The target was a dienelactone hydrolase domain-containing protein from bdelloid rotifers, possibly a single domain of it. The binding site combined a strand near its N-terminus with neighboring helices and loops.

Target sequence: MSFDVVIGFCYGAKIAVYLITHEELTSTIKAAIVAHPAFLTKEEATQIKRPTLFLCAETDHTFSPELEEYYKKELTTTGFGTFIKYPGTVHGFVTRPDGSQQSNEQSEKAKQDAIEYFKKNI

Starting binder, an 87-residue miniprotein: MKQFDFIFKRKGKEVQTTIEYDEETNKVKVKVIVRDPKGKILFAFEDEGDAEEIKDELRVVKEIMPEVSEEFEILSDALDKAIKFLQ

Modelled complex:
Amino acid sequence: MSFDVVIGFCYGAKIAVYLITHEELTSTIKAAIVAHPAFLTKEEATQIKRPTLFLCAETDHTFSPELEEYYKKELTTTGFGTFIKYPGTVHGFVTRPDGSQQSNEQSEKAKQDAIEYFKKNI
Amino acid sequence: MKQFDFIFKRKGKEVQTTIEYDEETNKVKVKVIVRDPKGKILFAFEDEGDAEEIKDELRVVKEIMPEVSEEFEILSDALDKAIKFLQ
Repeated sequence: MSFDVVIGFCYGAKIAVYLITHEELTSTIKAAIVAHPAFLTKEEATQIKRPTLFLCAETDHTFSPELEEYYKKELTTTGFGTFIKYPGTVHGFVTRPDGSQQSNEQSEKAKQDAIEYFKKNI
Repeated sequence: MKQFDFIFKRKGKEVQTTIEYDEETNKVKVKVIVRDPKGKILFAFEDEGDAEEIKDELRVVKEIMPEVSEEFEILSDALDKAIKFLQ
């Protein structure tokens, strides 16, 4: 069984993007999951060369609507980006939902979406 | 700074794990790389944050990638020891 992937949450998503944007690692990684990322810049959007799923909180100051839209534009053009936004969620919702029914349900949905994404891209 | 490194092999895979604690910032850094016998990276996870945040992330990785669940259980147990030592 083989799975050439990286996964990152929040700051770890910044690290995951670093890992998939450096040439020595790109040839071995087939796909990435990036959840409610923090500290991304516009520069990184143009450097992603592998299928990447972005699990986005509805409200997230660390991945602003403006930066998210920039990433969508760049990565739709290249075909590498898939973006899902989850209603009723805030930053961190995949690992630490806020306890509301909606946030808990969206957290479970995001994990399922990640599982399906890997099945399609591995 | 305290650092725990361990490497183990399971089912033809090599798992390299590093746990680092920075006493001045009170942050834990975790790195997991899984390789096949030829050294090809099969899986990577790396993050830094408070210990409880990282523990939650390890749990979610196990849910998303059951293929590494035993490896992450070992990592989670090691992190629990580090958390108790740090508190």

The binder's fourth strand paired with the target's backbone at Asp4 and Val5, while its first helix lay against the target's Phe9, Thr95, Lys111 and Phe118. All structures and outcomes here were computed, not measured in an assay. Each step made replacements in the binder and was compared with the parent, meaning the best design up to that point.

Step 1 changed leucine 42 to lysine and valine 60 to threonine. Leu42, on the pairing strand, had rested on the target's Ser2 and Phe3, and Val60, in the first helix, on its Phe9, Val94, Thr95 and Lys111. The calculation favored the pair, which became the parent. Lys42 kept the backbone pairing, hydrogen-bonded to the target's Ser2 and took over a salt bridge to its Asp4 from the binder's Lys40. Thr60 lost only the contact with the target's Val94. Lysine plausibly suited this polar, acidic spot, though neither replacement was tested alone.

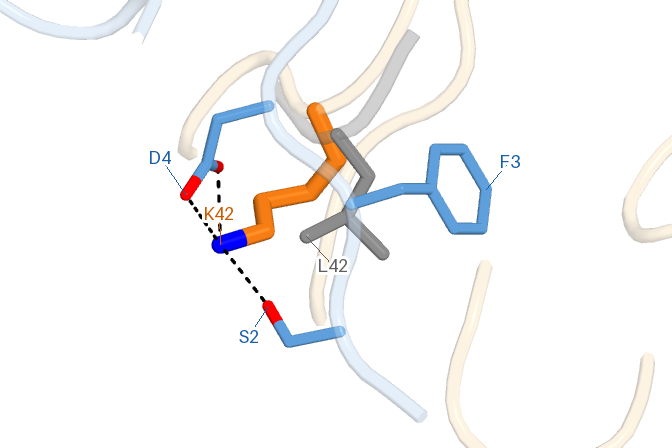
Leucine 42 to lysine beside the target's Ser2, Phe3 and Asp4, with the old side chain gray, the new one orange and target residues blue. These views use one predicted model apiece and draw its polar contacts as dashes; the text goes by what most predictions agree on, which may be fewer bonds.

Step 2 took glutamate 46 to phenylalanine and glutamate 52 to tryptophan. The first had lain against the target's Ile15, and the second had just grazed its Arg96. This was strongly disfavored. No reliable binding arrangement emerged, so there were no contacts to interpret and no way to tell which bulky ring was responsible.

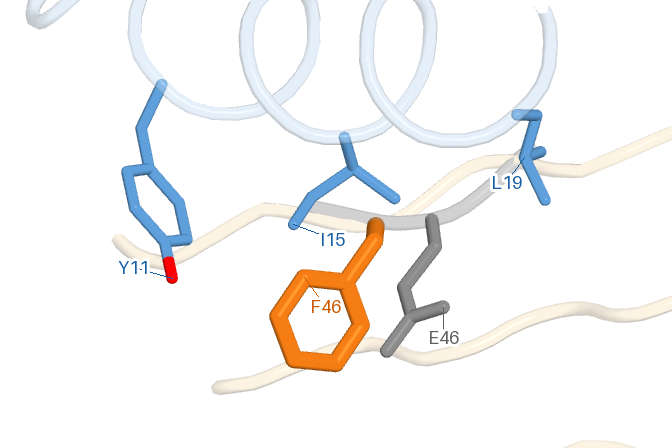
Glutamate 46 to phenylalanine, with the target's Tyr11, Ile15 and Leu19.

In step 3, glutamate 63 went to aspartate. This helix residue had formed a salt bridge with the target's Lys111 while sitting near its like-charged Glu108. The calculation was indifferent, and the parent stayed. Aspartate kept the bridge, suggesting that either acid could reach.

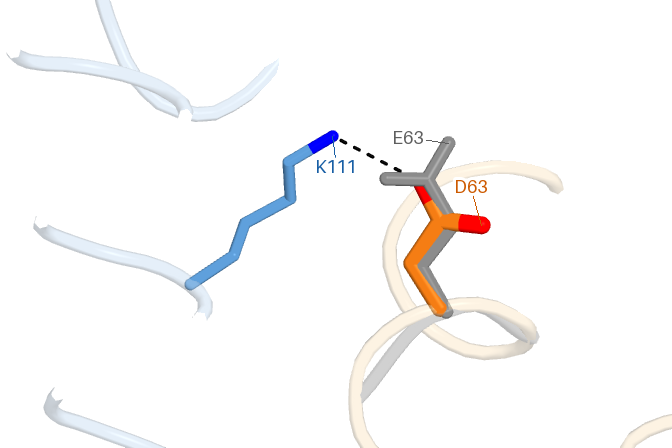
Glutamate 63 to aspartate, with the target's Lys111.

Step 4 changed aspartate 50 to phenylalanine, at a strand position that had made a salt bridge with the target's Arg96. The result was essentially level with the parent. Phenylalanine found no lasting contact, so that bridge was probably dispensable.

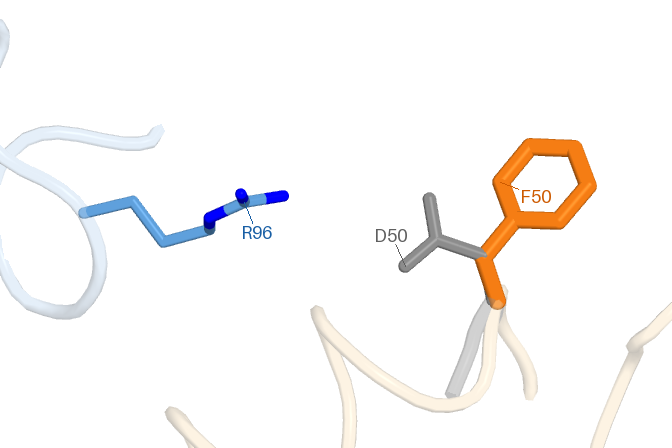
Aspartate 50 to phenylalanine, with the target's Arg96.

Step 5 combined alanine 44 to phenylalanine with threonine 60 to valine. Ala44 had offered only backbone pairing with the target's Val5, while Thr60 had touched its Phe9, Thr95 and Lys111. The calculation had no real preference, and neither was kept. Phe44 reached the target's Val6, Ile15 and Leu19 and extended the pairing to its Ile7, while Val60 matched threonine's contacts. Why the extra packing brought no gain was unclear.

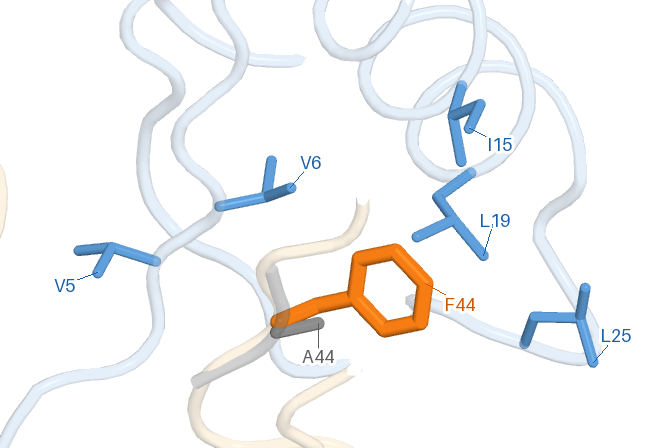
Alanine 44 to phenylalanine, with the target's Val5, Val6, Ile15, Leu19 and Leu25.

Step 6 changed phenylalanine 6 to arginine, in the binder's first strand, where there had been no sustained contact with the target. It was strongly favored and joined the parent. Arg6 made no sustained contact either. Elsewhere, the binder's Lys40 and Ile41 met the target's Leu25 and Thr26, and its Arg59 lost both a hydrogen bond to the target's Thr95 and an awkward closeness to its Lys111. The effect was presumably indirect, perhaps through how the binder folded or sat, but the contacts did not settle it.

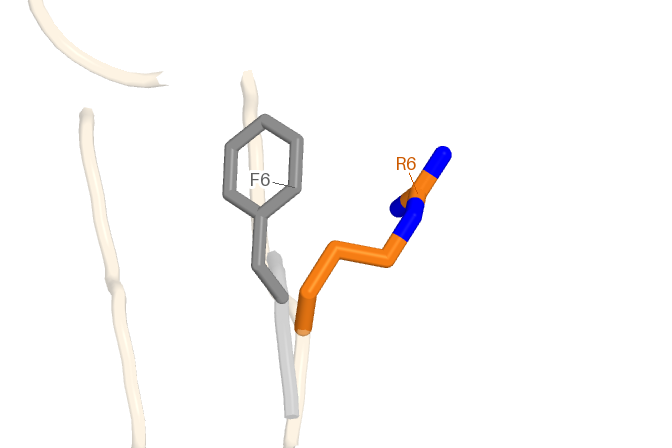
Phenylalanine 6 to arginine, with no target residue near enough to be drawn.

Step 7 took glutamate 71 to lysine and phenylalanine 72 to leucine, both in the second helix and only brushing the target's N-terminal loop. The verdict hardly moved, so the parent stood. Both new side chains settled on the target's Phe3, but the binder's Val34 left it and Lys40 also lost contacts, so gains and losses may have canceled.

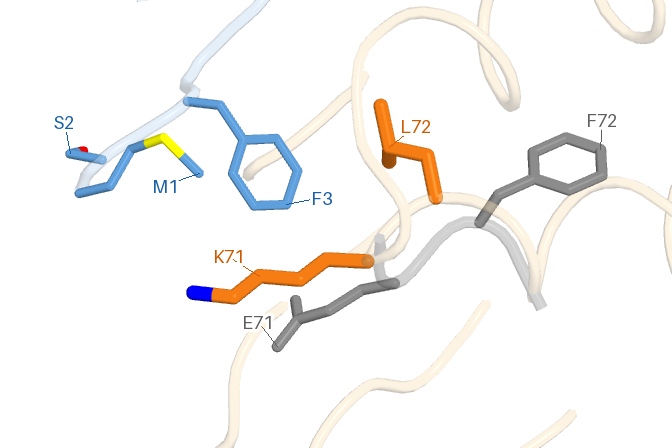
Glutamate 71 to lysine and phenylalanine 72 to leucine, with the target's Met1, Ser2 and Phe3.

Step 8 changed glutamate 63 to leucine, at the residue that had bridged to the target's Lys111. The calculation disfavored it. Leucine only skimmed the target's Lys111 and Ile115, and the binder's Glu67, Val68 and Ser69 lost packing. Since aspartate had been tolerated, the likely cost was losing the negative charge opposite the lysine.

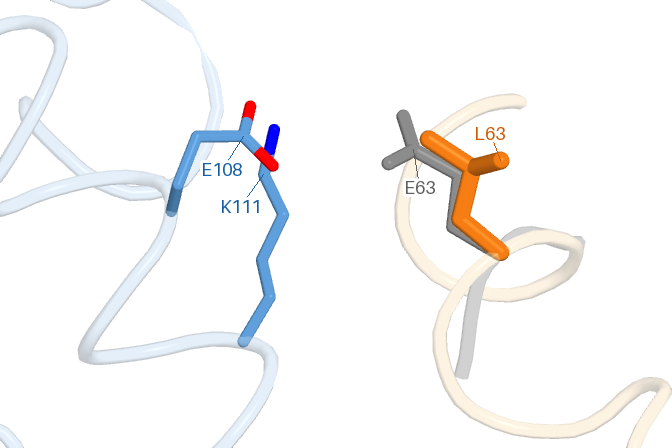
Glutamate 63 to leucine, with the target's Glu108 and Lys111.

Step 9 paired lysine 40 to asparagine with methionine 65 to valine. Lys40 had contacted the target's Leu25, Ser27 and Thr28, and Met65, in the first helix, its Phe3, Val5 and Ile7. Neither favored nor disfavored, the pair was dropped. Asn40 made only glancing contact and Val65 retained just the target's Phe3, though new packing by the binder's Ile64, Pro66 and Phe72 may have compensated.

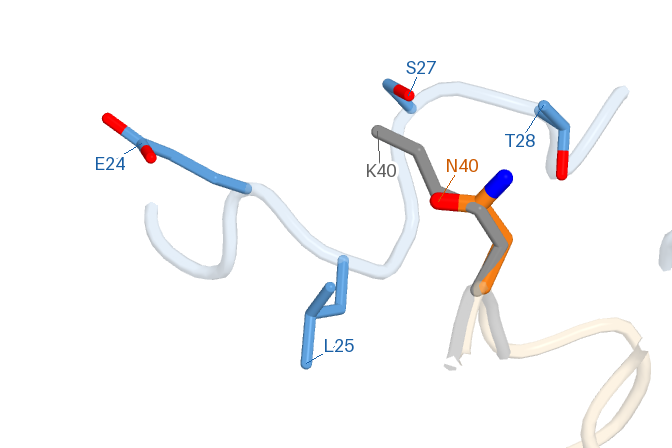
Lysine 40 to asparagine, with the target's Glu24, Leu25, Ser27 and Thr28.

In step 10, aspartate 47 went to tryptophan and glutamate 71 to methionine. Asp47, on the pairing strand, had sat against the target's Gly12 and hydrogen-bonded to its backbone, whereas Glu71 had scarcely reached the N-terminal loop. The calculation came down heavily against this design. Trp47 lay on the target's Ile7 and Phe9 instead, and Met71 held no contact. Glycine leaves its backbone accessible to a small polar partner, and losing that fit was a plausible cause, although Met71 could have contributed.

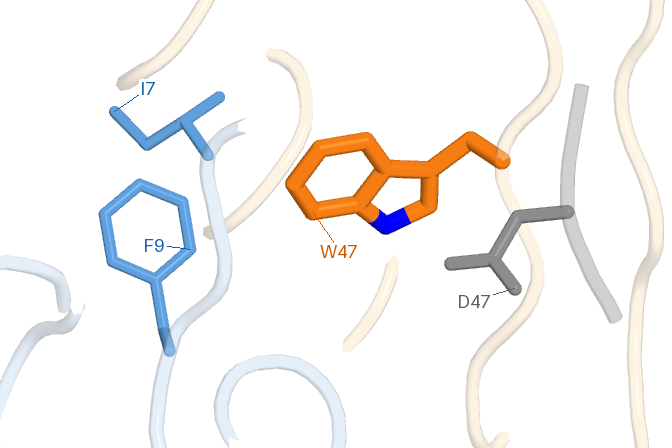
Aspartate 47 to tryptophan, with the old binder laid onto the new pose and the target's Ile7 and Phe9 drawn.

Step 11 tried lysine 40 to glutamine with threonine 60 to valine. The lysine had touched the target's Leu25, Ser27 and Thr28, and the threonine its Phe9, Thr95 and Lys111. This was another draw, leaving the parent in place. Gln40 kept the Leu25 contact and the hydrogen bond to Ser27, and Val60 again matched threonine. Two level results with valine hinted that Lys42 had mattered more in step 1.

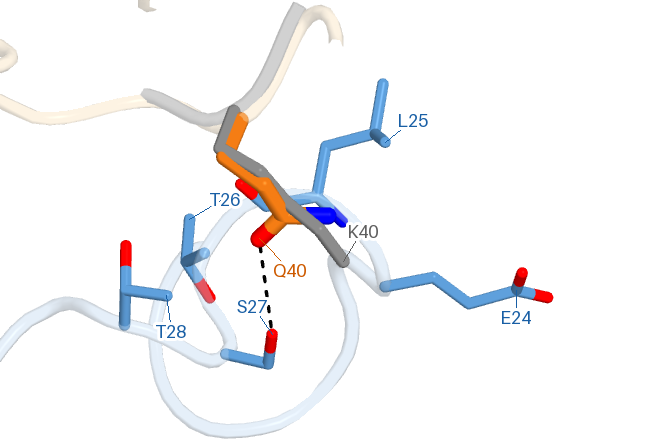
Lysine 40 to glutamine, with the target's Glu24 through Thr28.

Step 12 changed alanine 44 to tyrosine and glutamate 57 to aspartate. Ala44 had been pairing with the target's backbone at Val5 and Ile7, and Glu57, in the first helix, had rested on its Phe9 and Thr95. Favored by the calculation, both entered the parent. Tyr44 packed against the target's Phe3 and Leu19 and still paired with Val5, while Asp57 kept only Phe9. The binder's Lys40 also regained its bridge to the target's Asp4. Covering hydrophobic surface may have helped, but phenylalanine had brought no gain in step 5, so tyrosine's hydroxyl or the shorter acid could have made the difference.

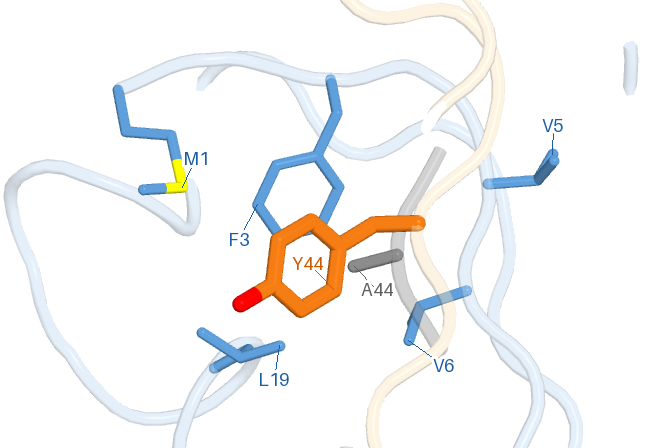
Alanine 44 to tyrosine, with the target's Met1, Phe3, Val5, Val6 and Leu19.

Step 13 took aspartate 47 to asparagine and glutamate 48 to valine. These strand neighbors had contacted the target's Gly12 and Tyr11, respectively. The calculation saw little difference, and neither was retained. Asn47 hydrogen-bonded to the target's backbone at both Phe9 and Gly12, and Val48 still lay on Tyr11, so neither charge appeared essential.

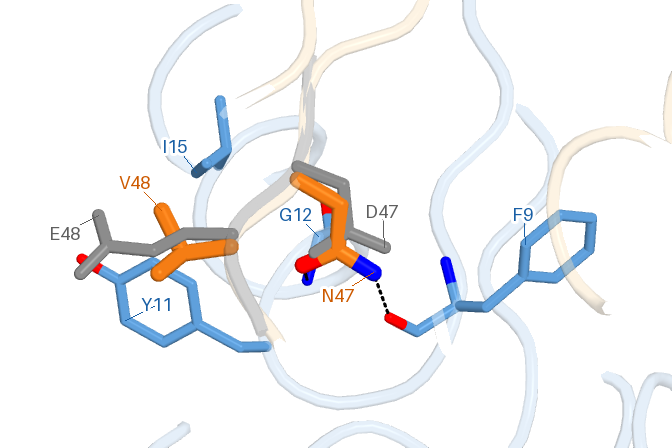
Aspartate 47 to asparagine and glutamate 48 to valine, with the target's Phe9, Tyr11, Gly12 and Ile15.

Step 14 combined valine 15 to alanine with phenylalanine 45 to methionine. Val15, in the second strand, had no regular partner on the target, while Phe45 had covered its Ile7 and Phe9. The design tied with the parent and was set aside. Ala15 stayed clear of the target and Met45 kept Phe9, suggesting that a flexible hydrophobic side chain could stand in for the ring.

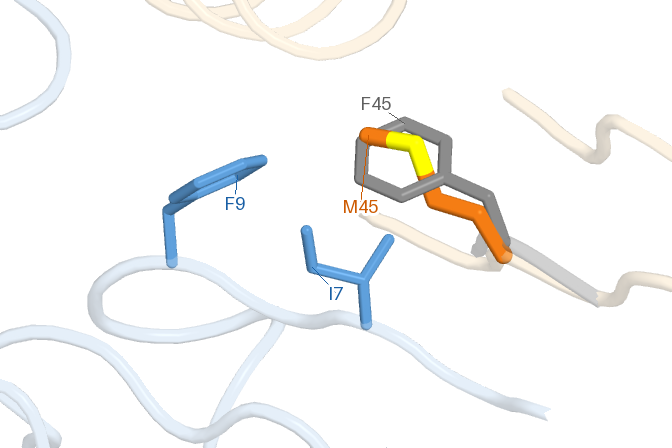
Phenylalanine 45 to methionine, with the target's Ile7 and Phe9.

Step 15 changed lysine 42 to glutamine and glutamate 71 to valine. Lys42 had bridged to the target's Asp4 and paired with its Val5, despite lying near its Lys30; Glu71 had no stable contact. The pair was disfavored by a wide margin. Gln42 made only a backbone link to Asp4, the binder's Lys40 lost its own bridge, and Val71 stayed out of contact. Leaving the target's acid without either partner was a likely cause, though Val71 could not be excluded.

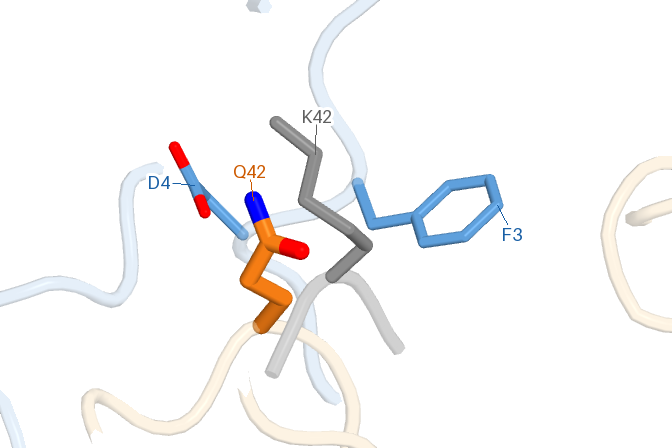
Lysine 42 to glutamine, with the target's Phe3 and Asp4.

Step 16 took valine 68 to threonine and glutamate 71 to aspartate. Val68, in the first helix, had nestled against the target's Ile115 and Phe118, while Glu71 had no settled partner. The calculation strongly disfavored the result. Thr68 was left grazing the target's Met1, Asp71 met its Ser2 and Phe3, and the binder's Ile64 and Glu67 came off its Ile115. A hydroxyl may have suited that hydrophobic patch poorly, or Asp71 may have altered how the helices sat.

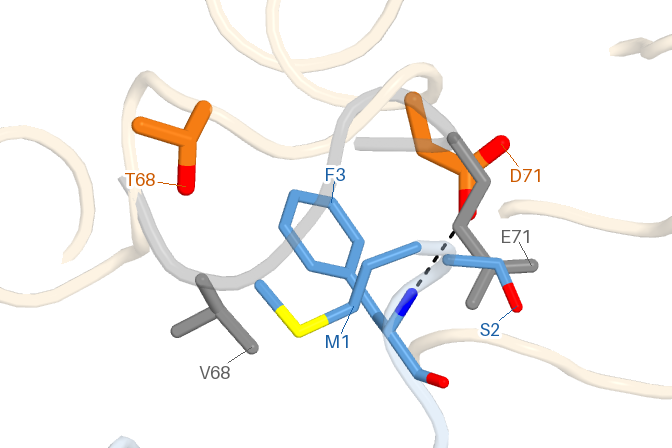
Valine 68 to threonine and glutamate 71 to aspartate, with the old binder laid onto the new pose and the target's Met1, Ser2 and Phe3 drawn.

Step 17 made aspartate 47 to asparagine alone, at the residue hydrogen-bonded to the target's Gly12. The outcome was effectively unchanged, as was the parent. Asparagine again bonded to the target's backbone at Phe9 and Gly12, supporting the idea that size and hydrogen bonding mattered more than charge.

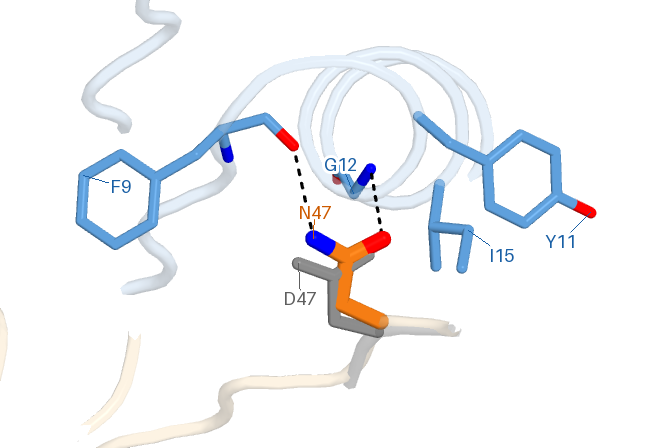
Aspartate 47 to asparagine, with the target's Phe9, Tyr11, Gly12 and Ile15.

Step 18 combined lysine 40 to asparagine with aspartate 47 to glycine. The old residues had held the target's Asp4 by a salt bridge and its Gly12 by a hydrogen bond. This was heavily disfavored. The binder shifted, with Asn40 on the target's Thr28 and Gly47 hardly reaching its Tyr11, and packing on its Ile7, Ile115 and Phe118 thinned. Losing the Gly12 bond fitted step 10. However, Asn40 had been tolerated only in a parent where Lys40 lacked the bridge, so either loss could have mattered.

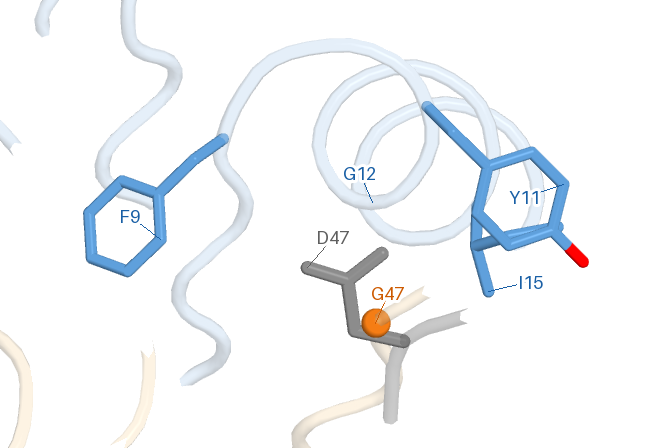
Aspartate 47 to glycine, with the target's Phe9, Tyr11, Gly12 and Ile15.

The best design overall came from step 12 and carried Arg6, Lys42, Tyr44, Asp57 and Thr60. The calculation strongly favored it over the start and modeled its interface with confidence.

Final sequence: MKQFDRIFKRKGKEVQTTIEYDEETNKVKVKVIVRDPKGKIKFYFEDEGDAEEIKDDLRTVKEIMPEVSEEFEILSDALDKAIKFLQ

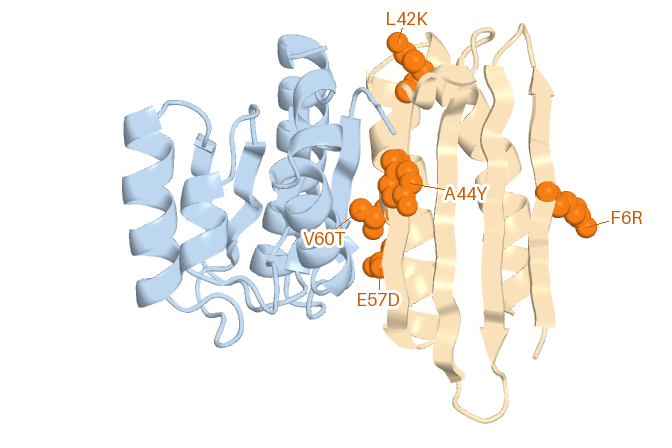
The final complex, with the target pale blue, the binder pale orange and side chains that differ from the start as orange spheres.

For this target, the predictions favored a strand paired with its backbone at Asp4 and Val5, with lysine at binder position 42, backed by Lys40, facing the acid. Along that strand, the preferred design had tyrosine at 44 over the target's Phe3 and Leu19, a hydrophobic residue at 45 on its Phe9, and aspartate at 47 against its Gly12, where asparagine served equally. On the helix, the predictions favored an acid at 63 opposite the target's Lys111, accepted threonine or valine at 60, and kept hydrophobic residues at 64, 65 and 68 over its Ile115 and Phe118. Away from the interface, they much preferred arginine to phenylalanine at binder position 6.

The clearest thing to avoid was leucine in place of the acid at 63. The other predicted setbacks came from pairs: aromatics at 46 and 52, tryptophan or glycine at 47, glutamine at 42 and threonine at 68, each of the last four with a second replacement. Three of those pairs also changed Glu71, so that position deserved caution despite its sparse contacts.